The target is a phosphotyrosine protein phosphatase I domain-containing protein from Listeria.

Target sequence: MNILLICTGNTCRSPMAEGILRKARPDVFVRSRGLSAKEGAPLSAEAERILRDEGLLFSHEAHQLRQEDLAWADKIFVMTAAQLALLRSIFPVEEKKFALISLEGKDIFDPFSGGEVEYRLAFDALRTAIYERFL

Starting minibinder: SEEEAREHDRRRGELIGQAKGVLLALEEGADVAVGQAKLRVILAKMNALPLSTPFSEAVKASIRRNL

Predicted structure:
């Protein structure tokens, strides 16, 4: 099963989610992408630190979402309702592939402008959402 | 030429990313007039590139719906 994880920049939420999901479900194939990513950008320092501390760190560079990714994915998970609405509006053919990562329908807060506390909260929210969905 | 085609593909990708970023900001409640001004500039630049892809046309259509 091919799972695509999307956030805005692909340096914070979606790489953290990718690390969590790869560990939780080693039997699935996982990619992460950004809606508006700067190609090749490294993980944010805070995301890298958390992934390292949790033993989930992997080699990652930011990549923008491309058409090939939509075709590859069986299911596509996004962080926020706004992201979900946008993707369904742009790509109606793939509408049924898109869902919020949170089964409860909660947005995963963007920690980008925050510090260690904000990144920890986002990571913990992602871990909870992924465990509920995939375990 | 192959070099020109690669540069156009790279530029197209950059514009698509910029457009999705502005469209997302509008979904999140950003100032409509500011967002539309940015989208008009991006759309004009996308239309100036030769050849398009289905992906780029889907993004352009979304831009037009927000203008």

All structures and changes in binding described here are computed predictions, not laboratory measurements.

The first trial, A58P in the binder's third helix, is predicted to be very harmful. A58 only grazes target I90 and F91, and with proline the model cannot place the binder reliably. Proline lacks a backbone amide hydrogen and probably disrupts the helix. The starting design remains the running best.

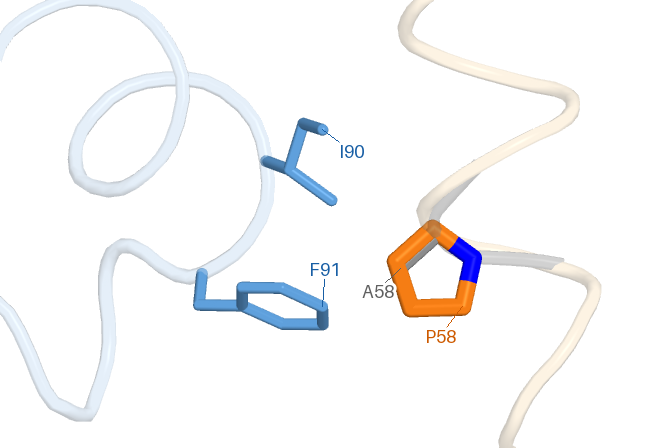
A58P overlaid on the earlier pose, with the old side chain gray, the new one orange, and target I90 and F91 blue. The close-ups each come from a single predicted structure, whose polar contacts are dashed; the text counts only contacts that most of the models share.

L23D, in the first helix, makes the design far less likely to bind, by the model. L23 rests against target L86, whereas the aspartate variant has no dependable pose. Burying a charge against a hydrophobic side chain is the likely cost.

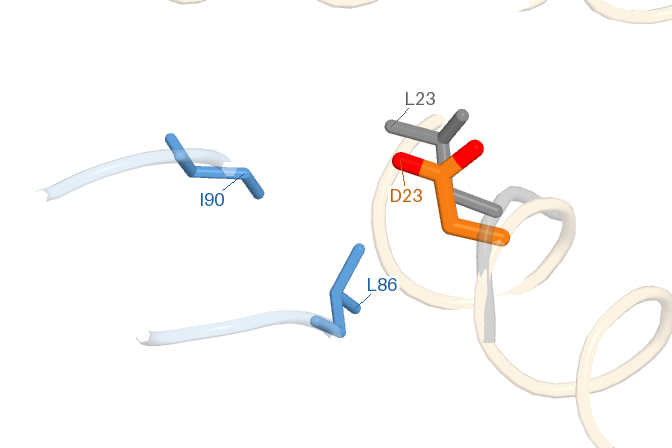
L23D overlaid on the earlier pose, beside target L86 and I90.

With G17Q, also in the first helix, the modelled interface deteriorates sharply. The glycine backbone hydrogen-bonds to target S36 and Q64, and no convincing complex emerges after the mutation. Such a close approach may leave no room for a long side chain.

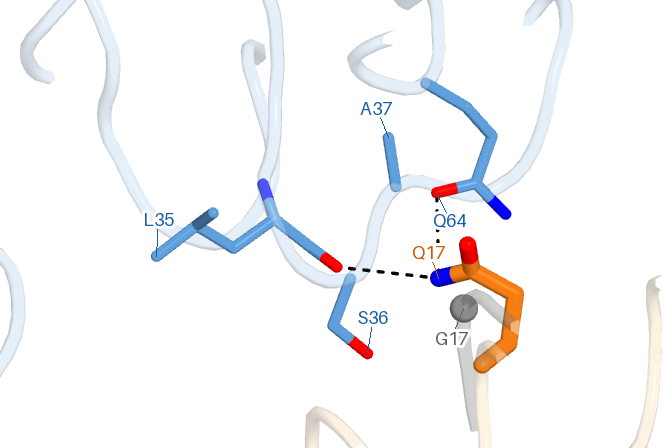
G17Q with target L35, S36, A37 and Q64.

I16S/R65S, spanning the first and third helices, is predicted to be helpful. I16 brushes target Q64 and R65 hydrogen-bonds to target S89, while neither serine keeps a steady contact. Binder K20 gains packing against target I90, perhaps through a small shift in seating. This trial alone cannot divide the credit, and both mutations enter the running best.

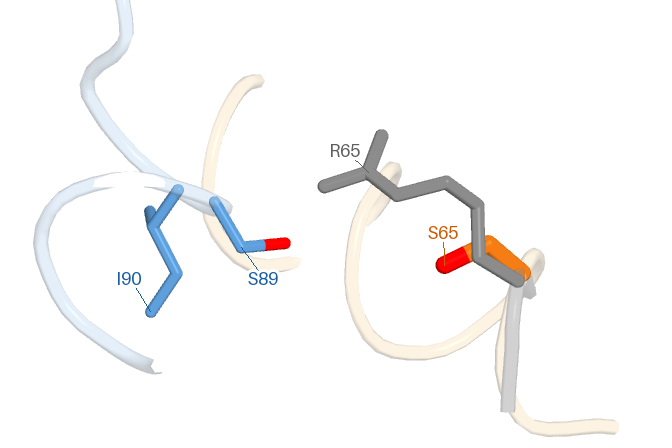
R65S with target S89 and I90.

G21L/E28A, both in the first helix, leaves the design much less likely to bind, by the model. G21 lies just within reach of target S36, and E28 leans on target A82. The variant cannot be placed with confidence, which could reflect crowding by leucine, lost glutamate packing, or both.

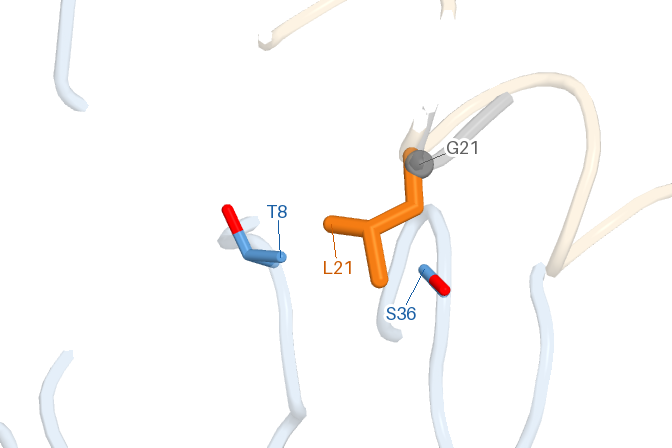
G21L overlaid on the earlier pose, near target T8 and S36.

The modelled interface deteriorates severely with L24H/A58M. In the running best, first-helix L24 nestles among target A82, Q83 and L86, and A58 meets target F91. The variant yields no reliable arrangement. A polar ring may fit poorly where leucine sits, but its effect cannot be separated from methionine's.

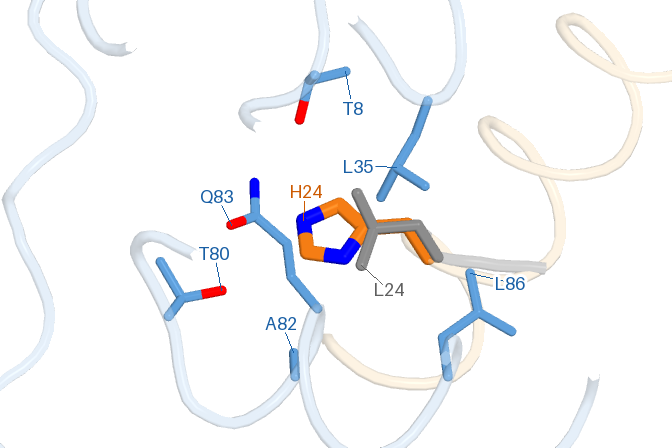
L24H overlaid on the earlier pose, among target T8, L35, T80, A82, Q83 and L86.

G13Q, in the first helix, is predicted to be harmless. Glutamine keeps the backbone hydrogen bond to target Q64 and adds packing against target R66, while binder F55 gains a backbone hydrogen bond to target Q67. There seems to be room here, but the added contacts bring no clear benefit, and glycine stays.

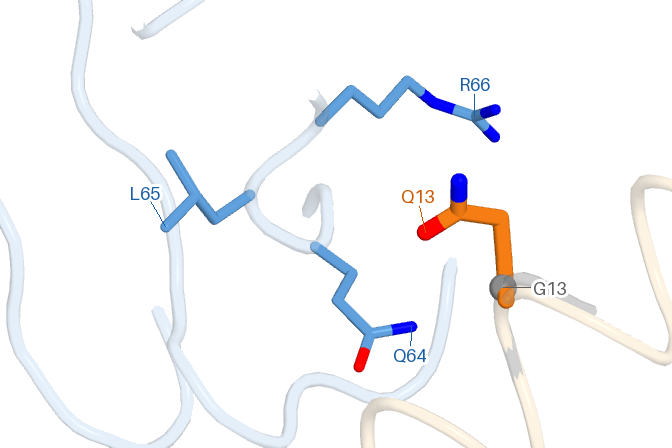
G13Q with target Q64, L65 and R66.

E27N/F55Y, in the first and third helices, is predicted to be harmful. E27 packs against target A82, which the shorter asparagine only skims. Tyrosine retains phenylalanine's contacts with target L65, R66, Q67, L70 and F91 and adds a hydrogen bond to the L65 backbone, but binder G13 loses its bond to target Q64. Either mutation could be responsible.

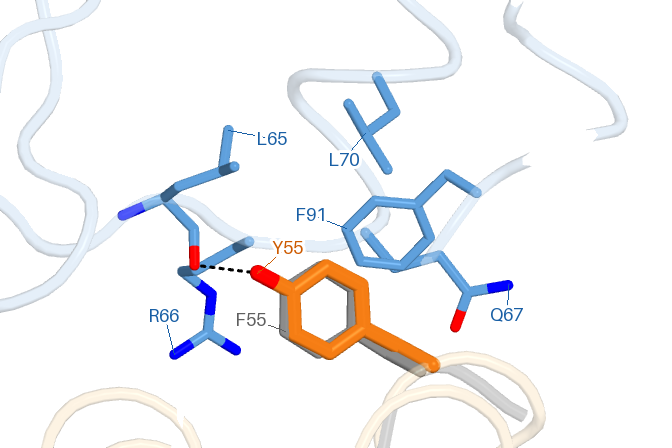
F55Y among target L65, R66, Q67, L70 and F91.

By the model, the first-helix pair Q18R/L23G is far less likely to bind. Q18 scarcely reaches target S36, L23 covers target L86, and the variant has no trustworthy pose. Glycine removes the leucine side chain and may loosen the helix, a reading consistent with L23D, though arginine may contribute.

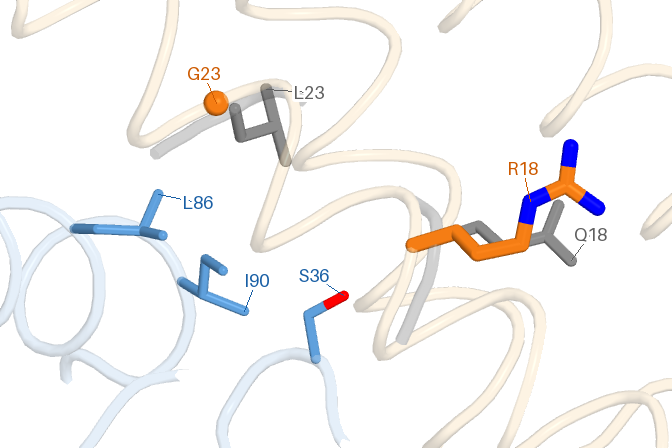
Q18R/L23G overlaid on the earlier pose, with target S36, L86 and I90.

The modelled interface improves with S65R. Serine has no steady partner, whereas the restored arginine hydrogen-bonds to both the side chain and backbone of target S89, presumably thanks to its reach. This becomes the running best. It differs from the start only by I16S, so the earlier gain belongs to that mutation, although its contacts do not explain why.

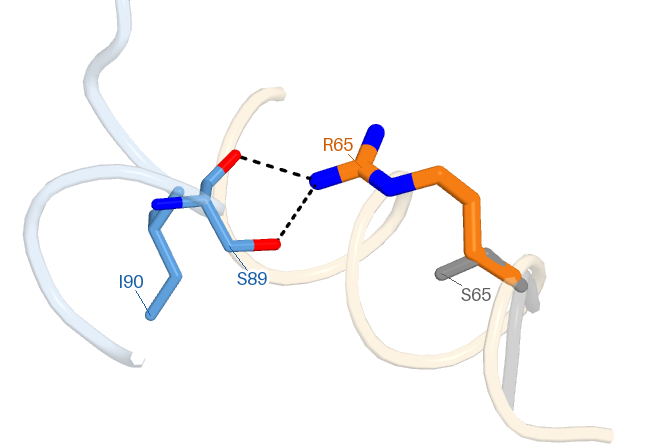
S65R with target S89 and I90.

K20E, a charge reversal in the first helix, is predicted to be strongly harmful. Lysine hydrogen-bonds to the backbone of target L35 and packs against target L35 and I90. Glutamate trades all this for a hydrogen bond to target Q64, and binder G13 loses its own bond to that residue. A short, charged side chain probably suits these hydrophobic neighbours poorly.

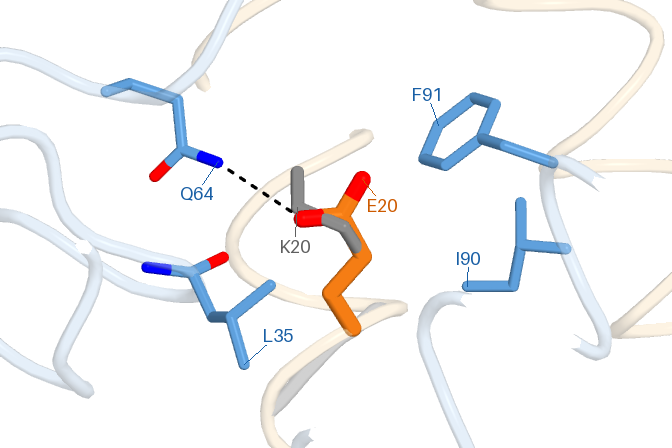
K20E with target L35, Q64, I90 and F91.

V59F, in the third helix, makes the modelled interface deteriorate greatly. Valine makes only glancing contact with target I90, and the phenylalanine variant cannot be positioned reliably. The large ring may crowd the interface or disturb the binder's own packing.

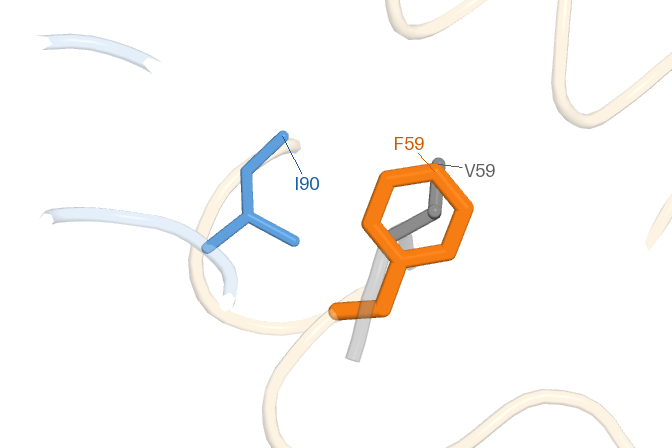
V59F overlaid on the earlier pose, beside target I90.

Q18S leaves the design about as likely to bind, by the model. Glutamine and serine both merely brush target S36, suggesting that this side chain contributes little. The running best keeps Q18.

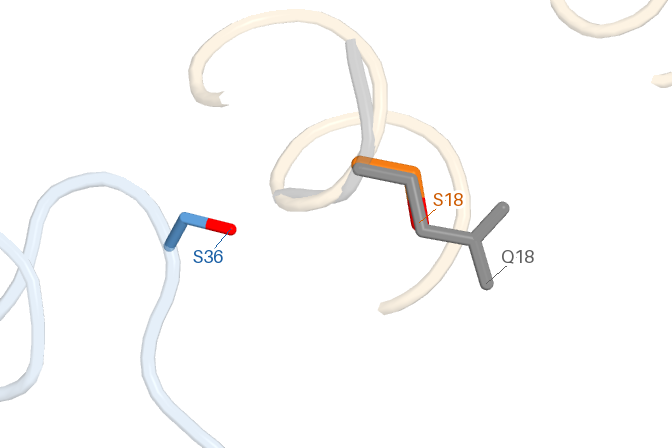
Q18S beside target S36.

With K20M, the modelled interface improves. Methionine gives up lysine's contacts with target L35 but still packs against target I90, as third-helix S62 now does too. Binder G13 loses its hydrogen bond to target Q64. Methionine plausibly offers the long nonpolar reach that glutamate lacks, without the cost of burying lysine's charge. K20M joins the running best.

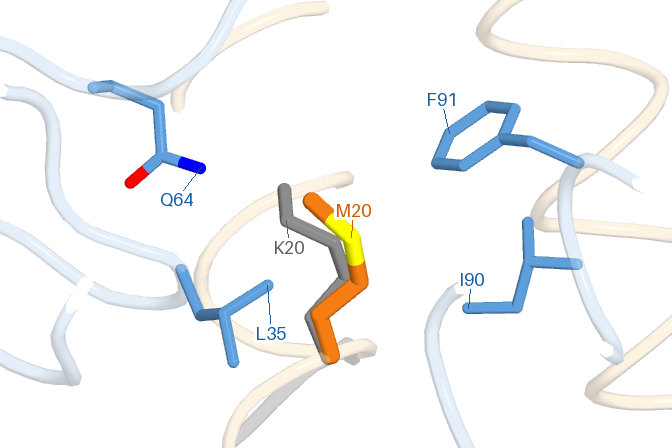
K20M with target L35, Q64, I90 and F91.

G13Q, now alongside M20, is again predicted to be harmless. Glycine here hardly meets target Q64, while glutamine hydrogen-bonds to the backbone of target L65 and lies against target R66. The extra contacts do not translate into a gain, and the mutation is not carried forward.

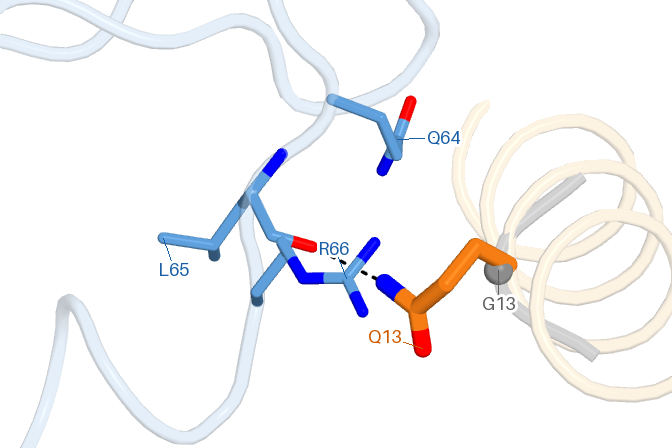
G13Q beside target Q64, L65 and R66.

F55N makes the design less likely to bind, by the model. The phenyl ring spans target L65, R66, Q67, L70 and F91, of which asparagine retains only F91. Binder M20 also picks up target F91, but this apparently cannot replace the ring's broad nonpolar surface.

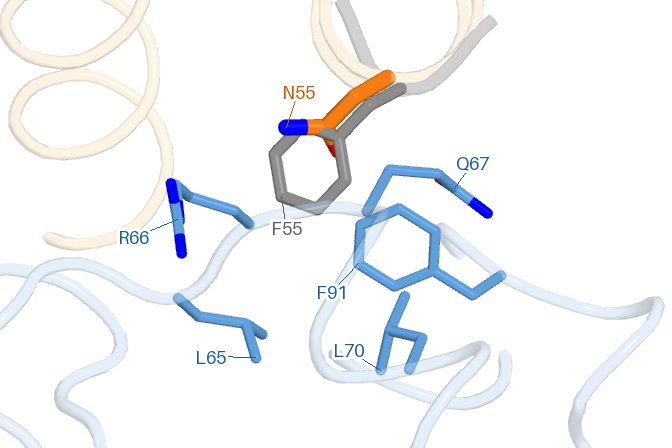
F55N among target L65, R66, Q67, L70 and F91.

The modelled interface holds steady with A58K. Lysine sits against target F91 as alanine does, and alanine stays in the running best. Since a long side chain fits, the A58P result probably reflects backbone disruption. Suspicion in L24H/A58M also shifts toward histidine, without being proved.

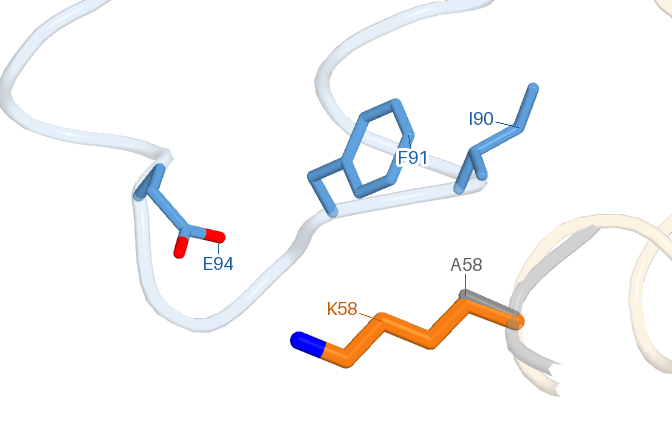
A58K with target I90, F91 and E94.

D9E, early in the first helix, is predicted to be neutral. Aspartate forms a salt bridge with target R66, whereas glutamate lies near the like-charged target E68. The contacts suggest a penalty that does not appear, perhaps because water screens these charges. D9 is retained.

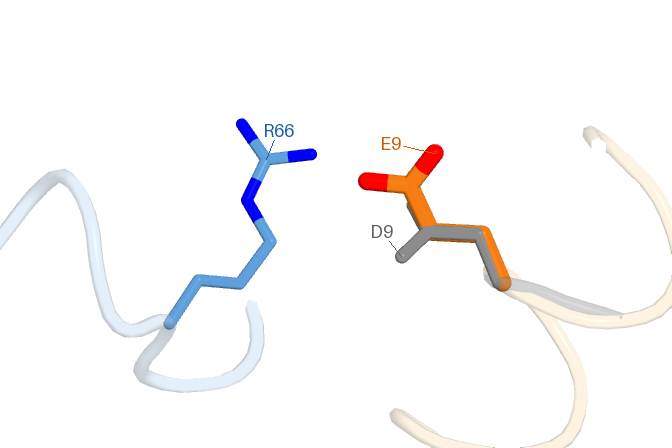
D9E beside target R66.

D9K leaves the modelled interface about as good as before. Lysine swaps the salt bridge with target R66 for one with target E68. Together with D9E, this suggests that charge pairing here matters little, and the running best is unchanged.

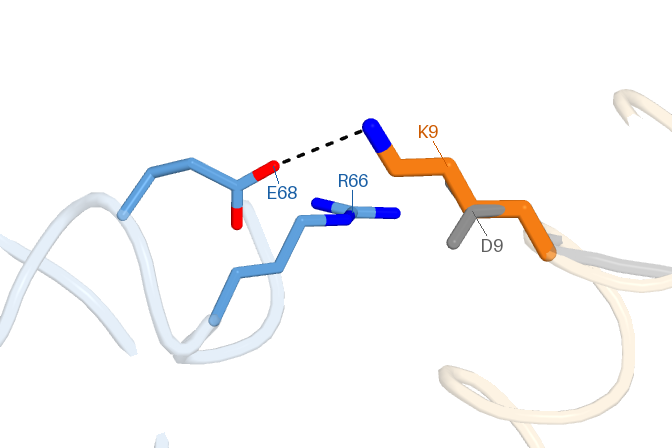
D9K with target R66 and E68.

The overall best design carries I16S/K20M and is, by the model, far more likely to bind than the start, with a confidently predicted interface.

Final sequence: SEEEAREHDRRRGELSGQAMGVLLALEEGADVAVGQAKLRVILAKMNALPLSTPFSEAVKASIRRNL

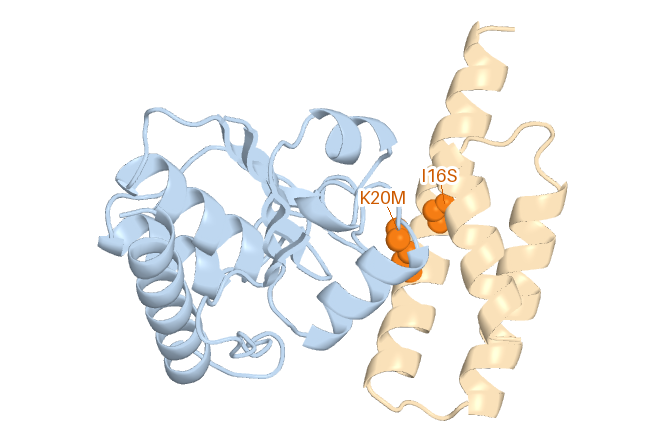
The whole final complex, with the target pale blue, the binder pale orange and the I16S/K20M side chains as orange spheres.

The predictions favor a binder whose first and third helices cover the target's hydrophobic surface. Binder M20 supplies a long, uncharged side chain against target I90. The leucines at binder positions 23 and 24 cover target L86, with L24 also reaching target T8, A82 and Q83, and binder E27 and E28 flank that same A82. Binder F55 provides a broad aromatic face for the patch around target L70 and F91.

Around this core, the model favors glycine at binder position 17, whose backbone bonds to target S36, serine over isoleucine at 16, and arginine at 65 to reach target S89. Binder positions 9, 13, 18 and 58 accept some polar or charged replacements without predicted gain.

The mutations to avoid, on these predictions, are acidic residues at binder positions 20 and 23, a small polar residue at 55, added bulk at 17 or 59, and proline at 58. G21L, L24H and F55Y also warrant caution, though each appears only alongside another mutation.